Biochemist: The target is a VOC domain-containing protein, and the binder is a 77-residue minibinder.

Target sequence: MFGKTKAFSSFSVNDLQQAKNFYQQTLGIEVESGEKEPVITLKIAGMPSVLIYEKPNHTPATFTVLNFPVSNVEEAVDQLTAKGIKFQQYEGELKTDKKGIFRGGGPVIAWFTDPAGNILSVMEQA

Starting binder sequence: SKKEYLSEAEIAEAFKGMPEKDRRLMVKLIAALQRKGVLTAEEAEKKAKEMYKLFEQDYPKGMLAYDELIFALYMAN

The two are predicted to dock like this:
Amino acid sequence: MFGKTKAFSSFSVNDLQQAKNFYQQTLGIEVESGEKEPVITLKIAGMPSVLIYEKPNHTPATFTVLNFPVSNVEEAVDQLTAKGIKFQQYEGELKTDKKGIFRGGGPVIAWFTDPAGNILSVMEQA
Amino acid sequence: SKKEYLSEAEIAEAFKGMPEKDRRLMVKLIAALQRKGVLTAEEAEKKAKEMYKLFEQDYPKGMLAYDELIFALYMAN
């Protein structure tokens, strides 16, 4: 029924210019934006556009909003760390290594945030 | 008299009770919708007043009304 629609996803940020710089420059994602508009659009291969918009009293979600499958998580983590990204560190059941990589049985995965606190991940595709 | 265009200053007047950052964001959104032809000047004024009232009286509904206008802008692009 709805599988044939041009559905799109969206999430908010607290500062659109910081978000644009992060997604475009740090993550290398193509960004479309209009002049004096409170929105940007991420263009990611193989999926519909992702709408990011500035919102009053933005509160980041407590779940991961974008997941990036990569061939090698450690390489991706090293590259993003070199660009200033700080990966989340966890203990206990989600114990990460010193780089923030979790290897606990599912995909190899590491979590970080955008400047607005939205949670993102890189995960290893087999 | 008929108003062809609502200025950013006129839009901002509807939101004067908001923190400055939020007011500038509301102005940016409604001005963009007017520039894109989604809202006439009369509709922009009415929508600005309605949004401000919702934010004061029922903040969650104000946030949904904000989202609806963001989506209207996205669909117009």

Where do they meet?

Structural biologist: The target's site spans strands carrying Val39, Leu51, Tyr53 and Glu54, and loops carrying Phe8, Glu35 to Pro38, and Lys55 to Asn57. The binder faces it mainly with helices 2 and 4. All structures and binding effects here are computed rather than measured, and may be mistaken. Each candidate is compared with the parent sequence, the best design so far.

Biochemist: In what direction, if any, would P60E/L64E move binding?

Structural biologist: Upward, by prediction, so both substitutions enter the parent sequence. These helix 4 positions make no steady target contact before or after. Replacing proline may favor the helix, but the contacts don't explain the gain.

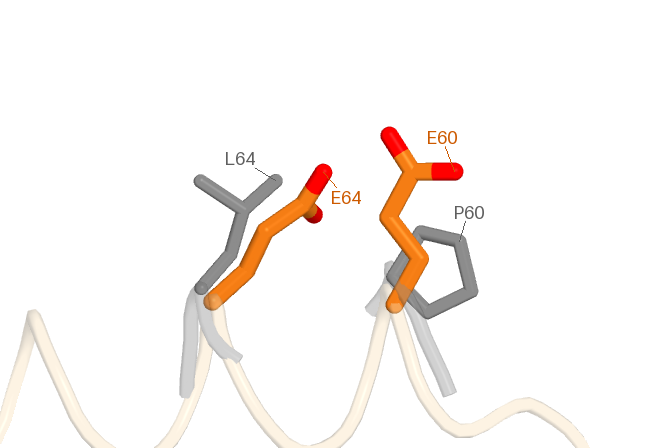
P60E/L64E, with old side chains gray and new ones orange; target residues, blue in other close-ups, are too distant to appear. In every panel, a dashed line is a polar contact in that particular model; only those that persist from model to model count as bonds in the text.

Biochemist: Is L25R/L73I/N77Q likely to hurt the interaction?

Structural biologist: Yes, the predicted loss is large. In binder helix 2, Leu25 lies against target Glu54, Lys55 and Pro56. Arginine adds hydrogen bonds to the target backbone and a salt bridge to Glu54, but leaves Lys55. Binder Ile73 and Gln77 give up packing and hydrogen bonding, respectively, with target Glu37. The new polar contacts apparently don't compensate.

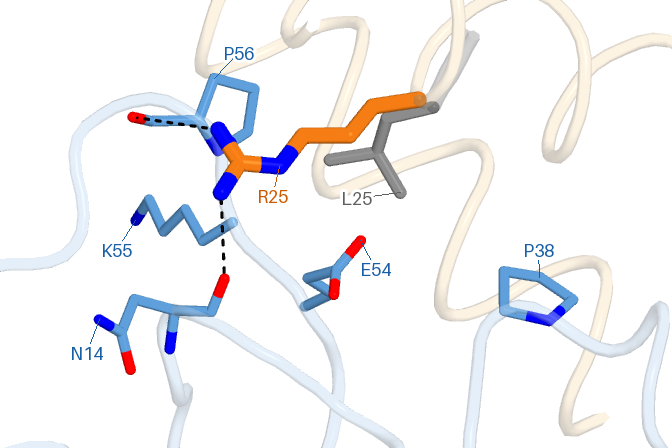
L25R with target Asn14, Pro38, Glu54, Lys55 and Pro56.

Biochemist: Describe the binding consequence of A9K/D22E/E56L.

Structural biologist: Improvement, as modelled, and all three carry forward. In helix 2, binder Asp22 only grazes target Pro56, whereas the longer glutamate rests against its ring. That reach may help, though binder positions 9 and 56, off the interface in helices 1 and 3, could also contribute.

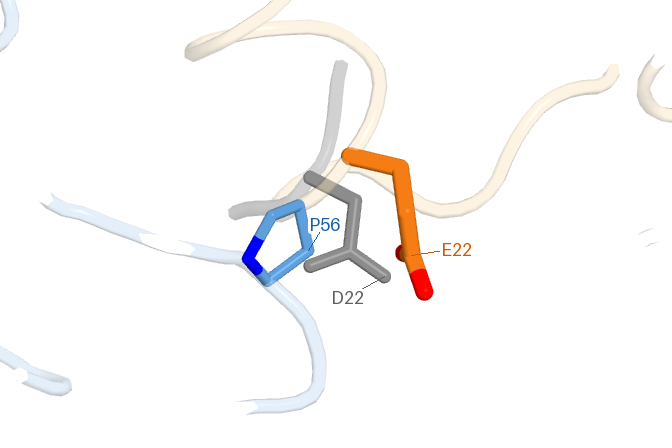
D22E beside target Pro56.

Biochemist: Say we put E22F/R24A/L25V into the binder. Gain, loss, or no real change?

Structural biologist: A large predicted loss. Binder Phe22 and Val25 keep their predecessors' packing partners, but Ala24 cannot replace arginine's salt bridge to target Glu54. Losing that charge pair may matter, as may valine's shorter reach.

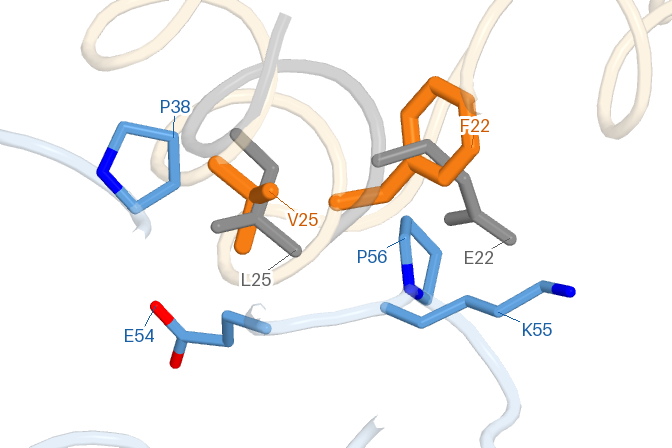
L25V and E22F with target Pro38, Glu54, Lys55 and Pro56.

Biochemist: Rate A48M/E68Q as positive, negative, or null for affinity.

Structural biologist: Null, most likely, going by the prediction, so the parent sequence stays. Neither position, in helices 3 and 4 respectively, holds a steady target contact with either side chain.

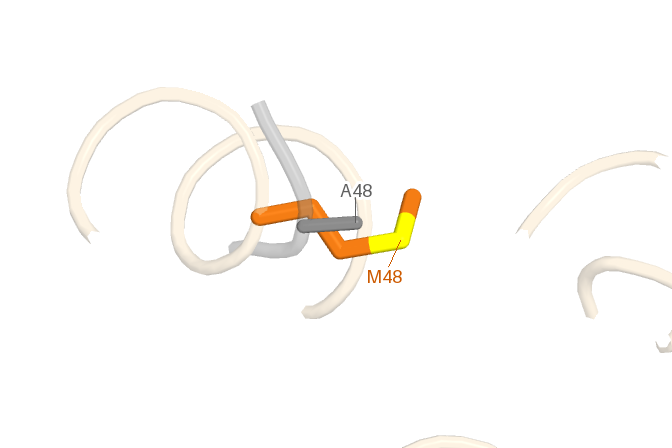
A48M, with no target residue near enough to show.

Biochemist: Which way, if any, would L25Y/L29V/N77Y move binding?

Structural biologist: Sharply downward, by prediction. In the parent sequence, binder Leu25 meets target Glu54 and Pro56, Leu29 meets target Pro38, and Asn77 skims target Glu37. A bulky ring at 25 or a shorter chain at 29 might spoil that fit, but the candidate can't be placed reliably, so its contacts are unknown.

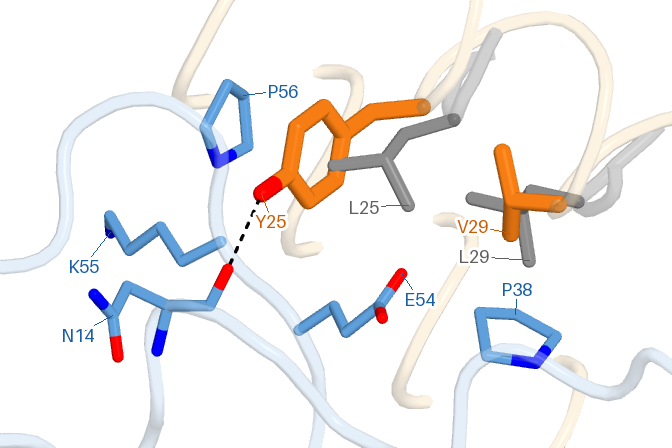
L25Y and L29V with target Asn14, Pro38, Glu54, Lys55 and Pro56.

Biochemist: Would E22D/I70F hurt the interaction?

Structural biologist: Yes, it is expected to hurt badly. Binder Ile70, in helix 4, nestles against target Pro38, Val39 and Tyr53, where phenylalanine may be too bulky. Aspartate also shortens the binder side chain that reaches target Pro56. No dependable bound structure emerges to check either idea.

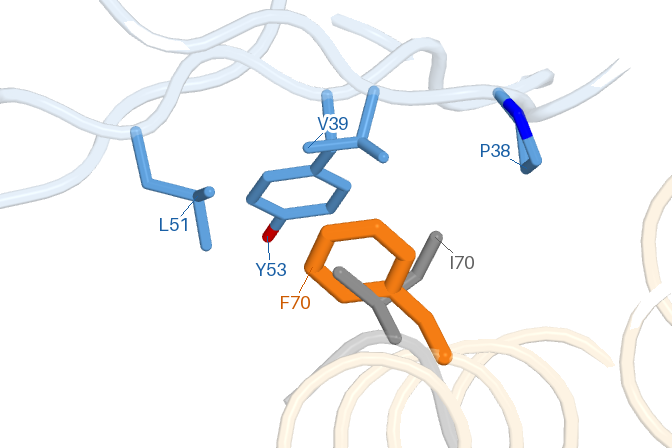
I70F with target Pro38, Val39, Leu51 and Tyr53.

Biochemist: Sum up the binding consequence of I30F/R35K/D67P.

Structural biologist: A steep predicted decline. Binder Asp67 hydrogen-bonds to target Tyr53 and pairs with target Lys55; proline does neither and may distort helix 4. Binder Lys35 loses arginine's hydrogen bonds to the backbone of target Glu35 and Lys36. Binder position 30 stays off the interface.

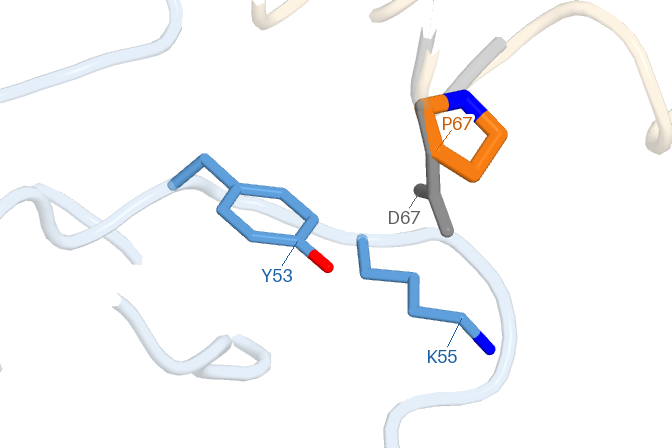
D67P beside target Tyr53 and Lys55.

Biochemist: Suppose the binder carries A32V/I70L. Gain, loss, or no real change?

Structural biologist: Loss, and a large one as computed, with no trustworthy placement on the target. Leucine is as large as binder Ile70 but branches differently, so shape may matter there. Alternatively, valine may crowd target Lys36 and Glu37, which binder Ala32 just brushes.

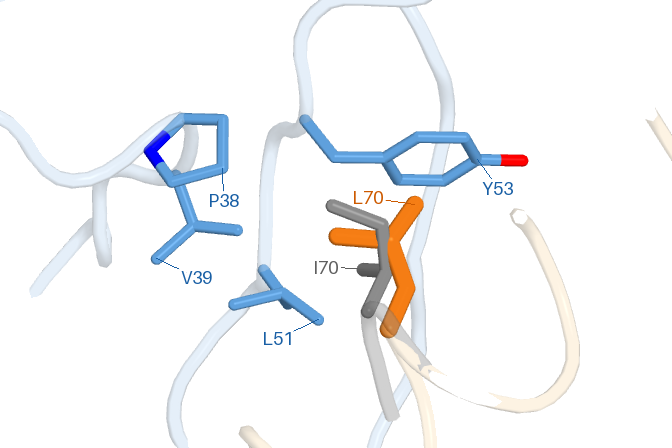
I70L with target Pro38, Val39, Leu51 and Tyr53.

Biochemist: Is K21V/A32E/L73W positive, negative, or null for affinity?

Structural biologist: Strongly negative, in the prediction. Binder Glu32 brings its charge close to target Glu37, a plausible repulsion, and binder Lys28 loses its hold on that loop. Binder Val21 still meets target Pro56, and the larger Trp73 adds target Pro38 to leucine's contacts without rescuing the candidate.

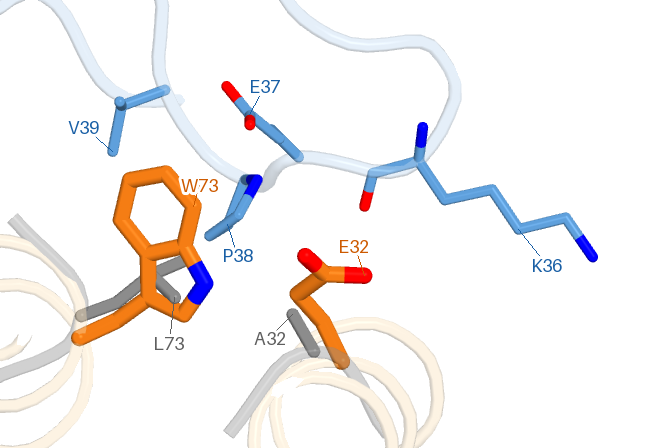
L73W and A32E with target Lys36, Glu37, Pro38 and Val39.

Biochemist: In what direction, if any, would E4K/Y74F shift binding?

Structural biologist: Downward, as modelled. In helix 4, binder Phe74 lies against target Phe8 and Leu51 just as tyrosine does, and binder loop position 4 has no steady contact either way. The missing hydroxyl or the charge reversal could be responsible; the contacts don't say.

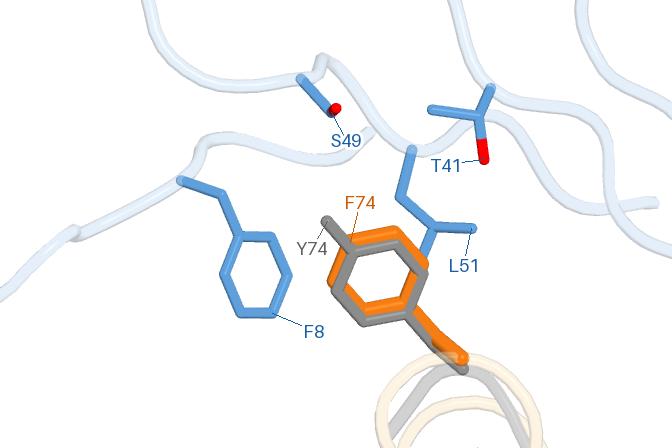
Y74F with target Phe8, Thr41, Ser49 and Leu51.

Biochemist: Is K28A/L73I likely to weaken the interaction?

Structural biologist: Yes, weaker binding is predicted. Binder Lys28 stretches along target Lys36, Glu37 and Pro38, a loop that alanine hardly reaches. Binder Ile73 trades leucine's contacts with target Glu37 and Val39 for Pro38. Both substitutions may leave this stretch less well covered.

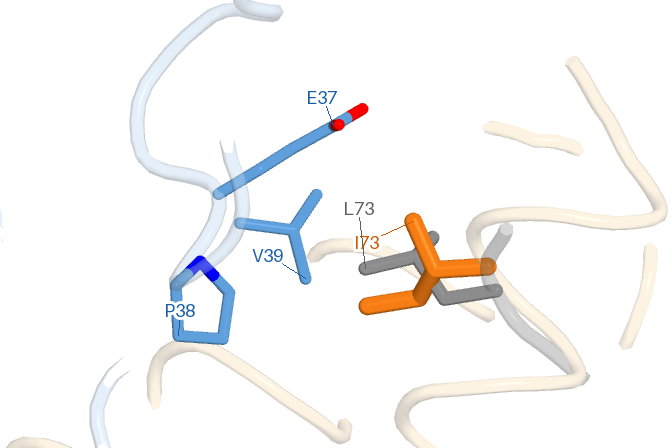
L73I with target Glu37, Pro38 and Val39.

Biochemist: Give me a word for the binding consequence of E13K/G62L/E68Q.

Structural biologist: Improvement, by prediction, making this the parent sequence. None of these positions steadily touches the target before or after, although binder Tyr66 regains packing against target Glu54. Replacing flexible glycine may steady helix 4, but that can't be separated from the charge changes at 13, in helix 1, and at 68.

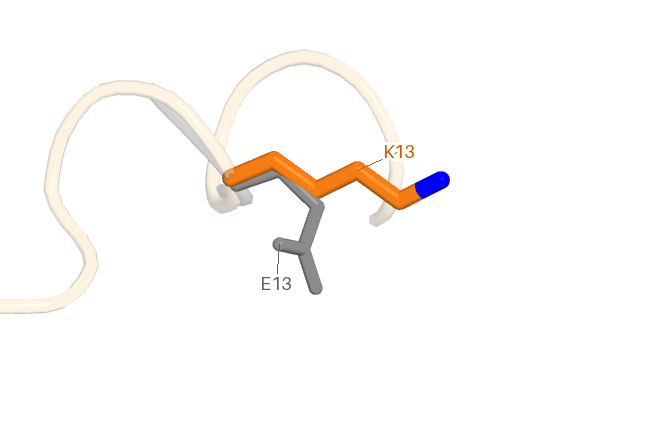
E13K, with no target residue near enough to show.

Biochemist: Say we introduce R24K/L25R. Gain, loss, or no real change?

Structural biologist: A heavy predicted loss. Binder Lys24 keeps the positive charge but not the salt bridge to target Glu54, which Arg25 now makes. Leucine's packing against target Lys55 disappears, and binder Lys21 loses target Pro56. Arginine again seems a poor replacement for a compact hydrophobic side chain at 25.

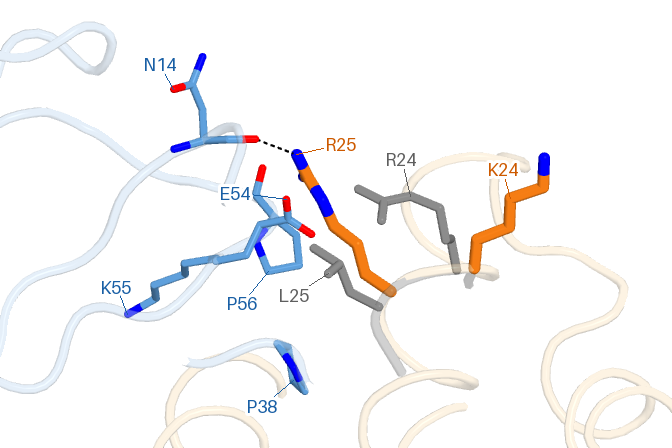
R24K/L25R with target Asn14, Pro38, Glu54, Lys55 and Pro56.

Biochemist: Rate Y66Q/D67S/I70A for affinity: positive, negative, or null?

Structural biologist: Very negative, as computed. Binder Gln66 keeps the hydrogen bond to the backbone of target Glu54 but loses the ring's packing along Tyr53 to Pro56. Binder Ser67 lacks aspartate's hydrogen bond and salt bridge, and Ala70 retains only target Tyr53. These smaller side chains probably strip helix 4 of much of its grip.

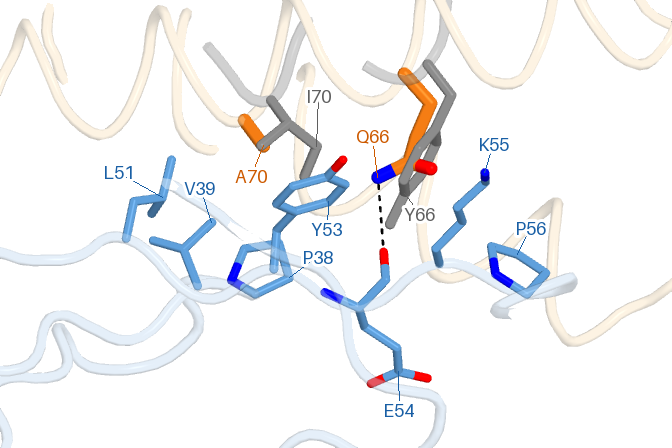
Y66Q and I70A with target Pro38, Val39, Leu51 and Tyr53 to Pro56.

Biochemist: Where, if anywhere, would K28M/I70M move binding?

Structural biologist: Far downward, in the prediction. Both methionines keep the old packing partners, although binder Leu25 loses target Lys55 and binder Leu29 loses target Pro38. The contacts explain little here; lysine's charge or isoleucine's stiffer, branched shape may matter.

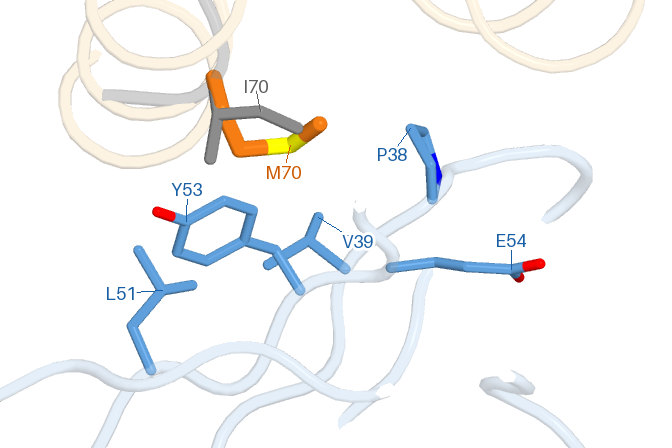
I70M with target Pro38, Val39, Leu51, Tyr53 and Glu54.

Biochemist: Is R35Y/D67H likely to harm the interaction?

Structural biologist: Yes, the expected harm is severe. Binder His67 still hydrogen-bonds to target Tyr53 but lacks the salt bridge to Lys55. Binder Tyr35 loses arginine's hydrogen bonds to the target backbone, and binder Lys28 comes off target Lys36 to Pro38. Losses at both loops may add up.

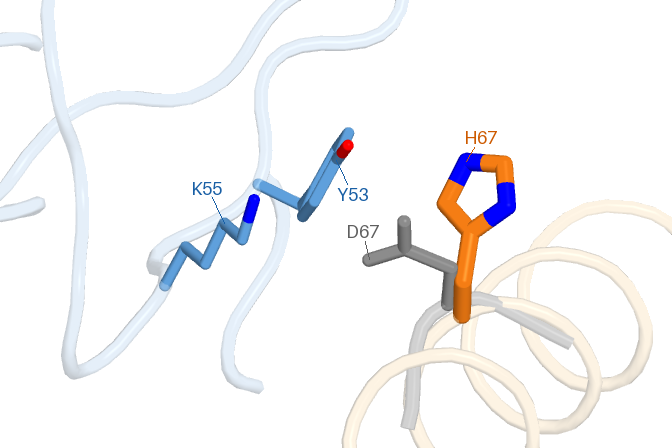
D67H beside target Tyr53 and Lys55.

Biochemist: Briefly, what is the binding consequence of E22D/E60P/L62G?

Structural biologist: A large predicted decline. All three restore starting residues. Binder Asp22 scarcely reaches target Pro56, binder Lys21 loses that proline, and binder Arg24 loses target Glu54. Binder positions 60 and 62 remain out of contact, so proline and glycine might act by loosening helix 4.

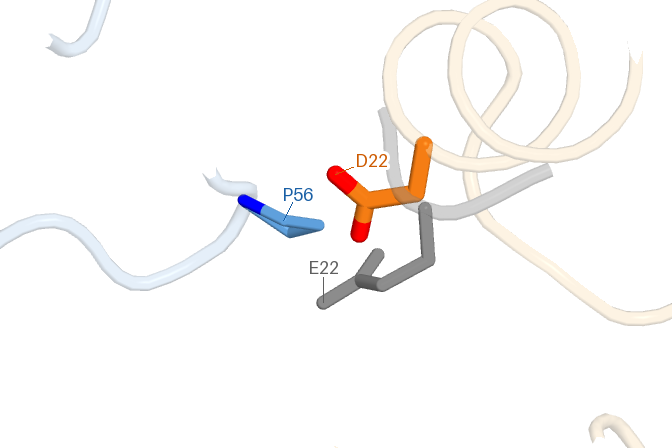
E22D beside target Pro56.

Biochemist: Suppose we make L25R/Y74F/N77Q. Gain, loss, or no real change?

Structural biologist: A large loss is predicted. The substitutions alter binder Leu25, which covers target Glu54 to Pro56, Tyr74, which meets target Phe8 and Leu51, and Asn77, which hydrogen-bonds to target Glu37. The bound arrangement is too uncertain to read new contacts, though the outcome matches the other Arg25 candidates.

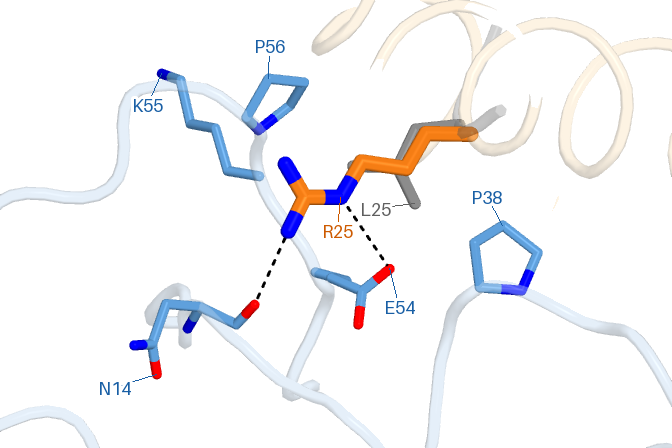
L25R with target Asn14, Pro38, Glu54, Lys55 and Pro56.

Biochemist: Which design comes out best overall?

Structural biologist: The one combining P60E/L64E, A9K/D22E/E56L and E13K/G62L/E68Q. Its predicted binding is far better than the starting design's, and its interface is modelled with confidence.

Final sequence: SKKEYLSEKEIAKAFKGMPEKERRLMVKLIAALQRKGVLTAEEAEKKAKEMYKLFLQDYEKLMEAYDQLIFALYMAN

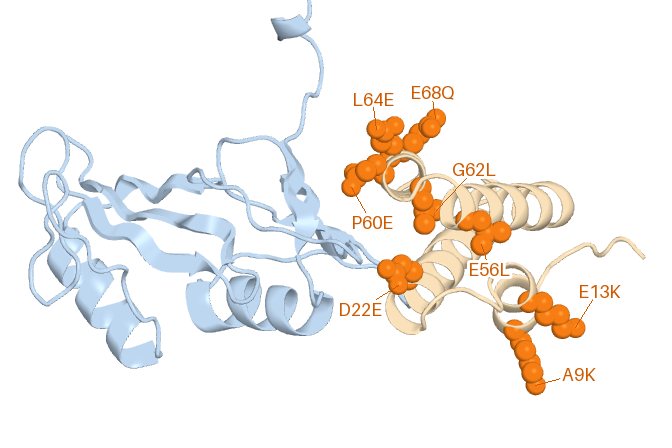
The final complex, with the target pale blue, the binder pale orange and side chains that differ from the start as orange spheres.

Biochemist: So what does this target want from a binder?

Structural biologist: The predictions favor closely fitted nonpolar packing with polar anchors around it. On binder helix 4, that means aromatic Tyr66 along target Tyr53 to Pro56, acidic Asp67 facing target Tyr53 and Lys55, and branched Ile70 against target Pro38, Val39 and Tyr53. Binder Leu73 covers target Glu37 and Val39, and Tyr74 covers target Phe8 and Leu51.

On binder helix 2, they favor leucines at 25 and 29 against the target's prolines, Glu22 reaching target Pro56, Arg24 pairing with target Glu54, and the long, basic Lys28 and Arg35 along the target's Glu35 to Pro38 loop.

They disfavor replacing binder Leu25 or Ile70, even with other hydrophobic residues, removing the charge at 67, or putting an acid near target Glu37. The predicted gains come from keeping the main contacts while changing mostly positions off the interface, including a proline and a glycine in helix 4. Every candidate combines substitutions, so each single-position preference remains an inference.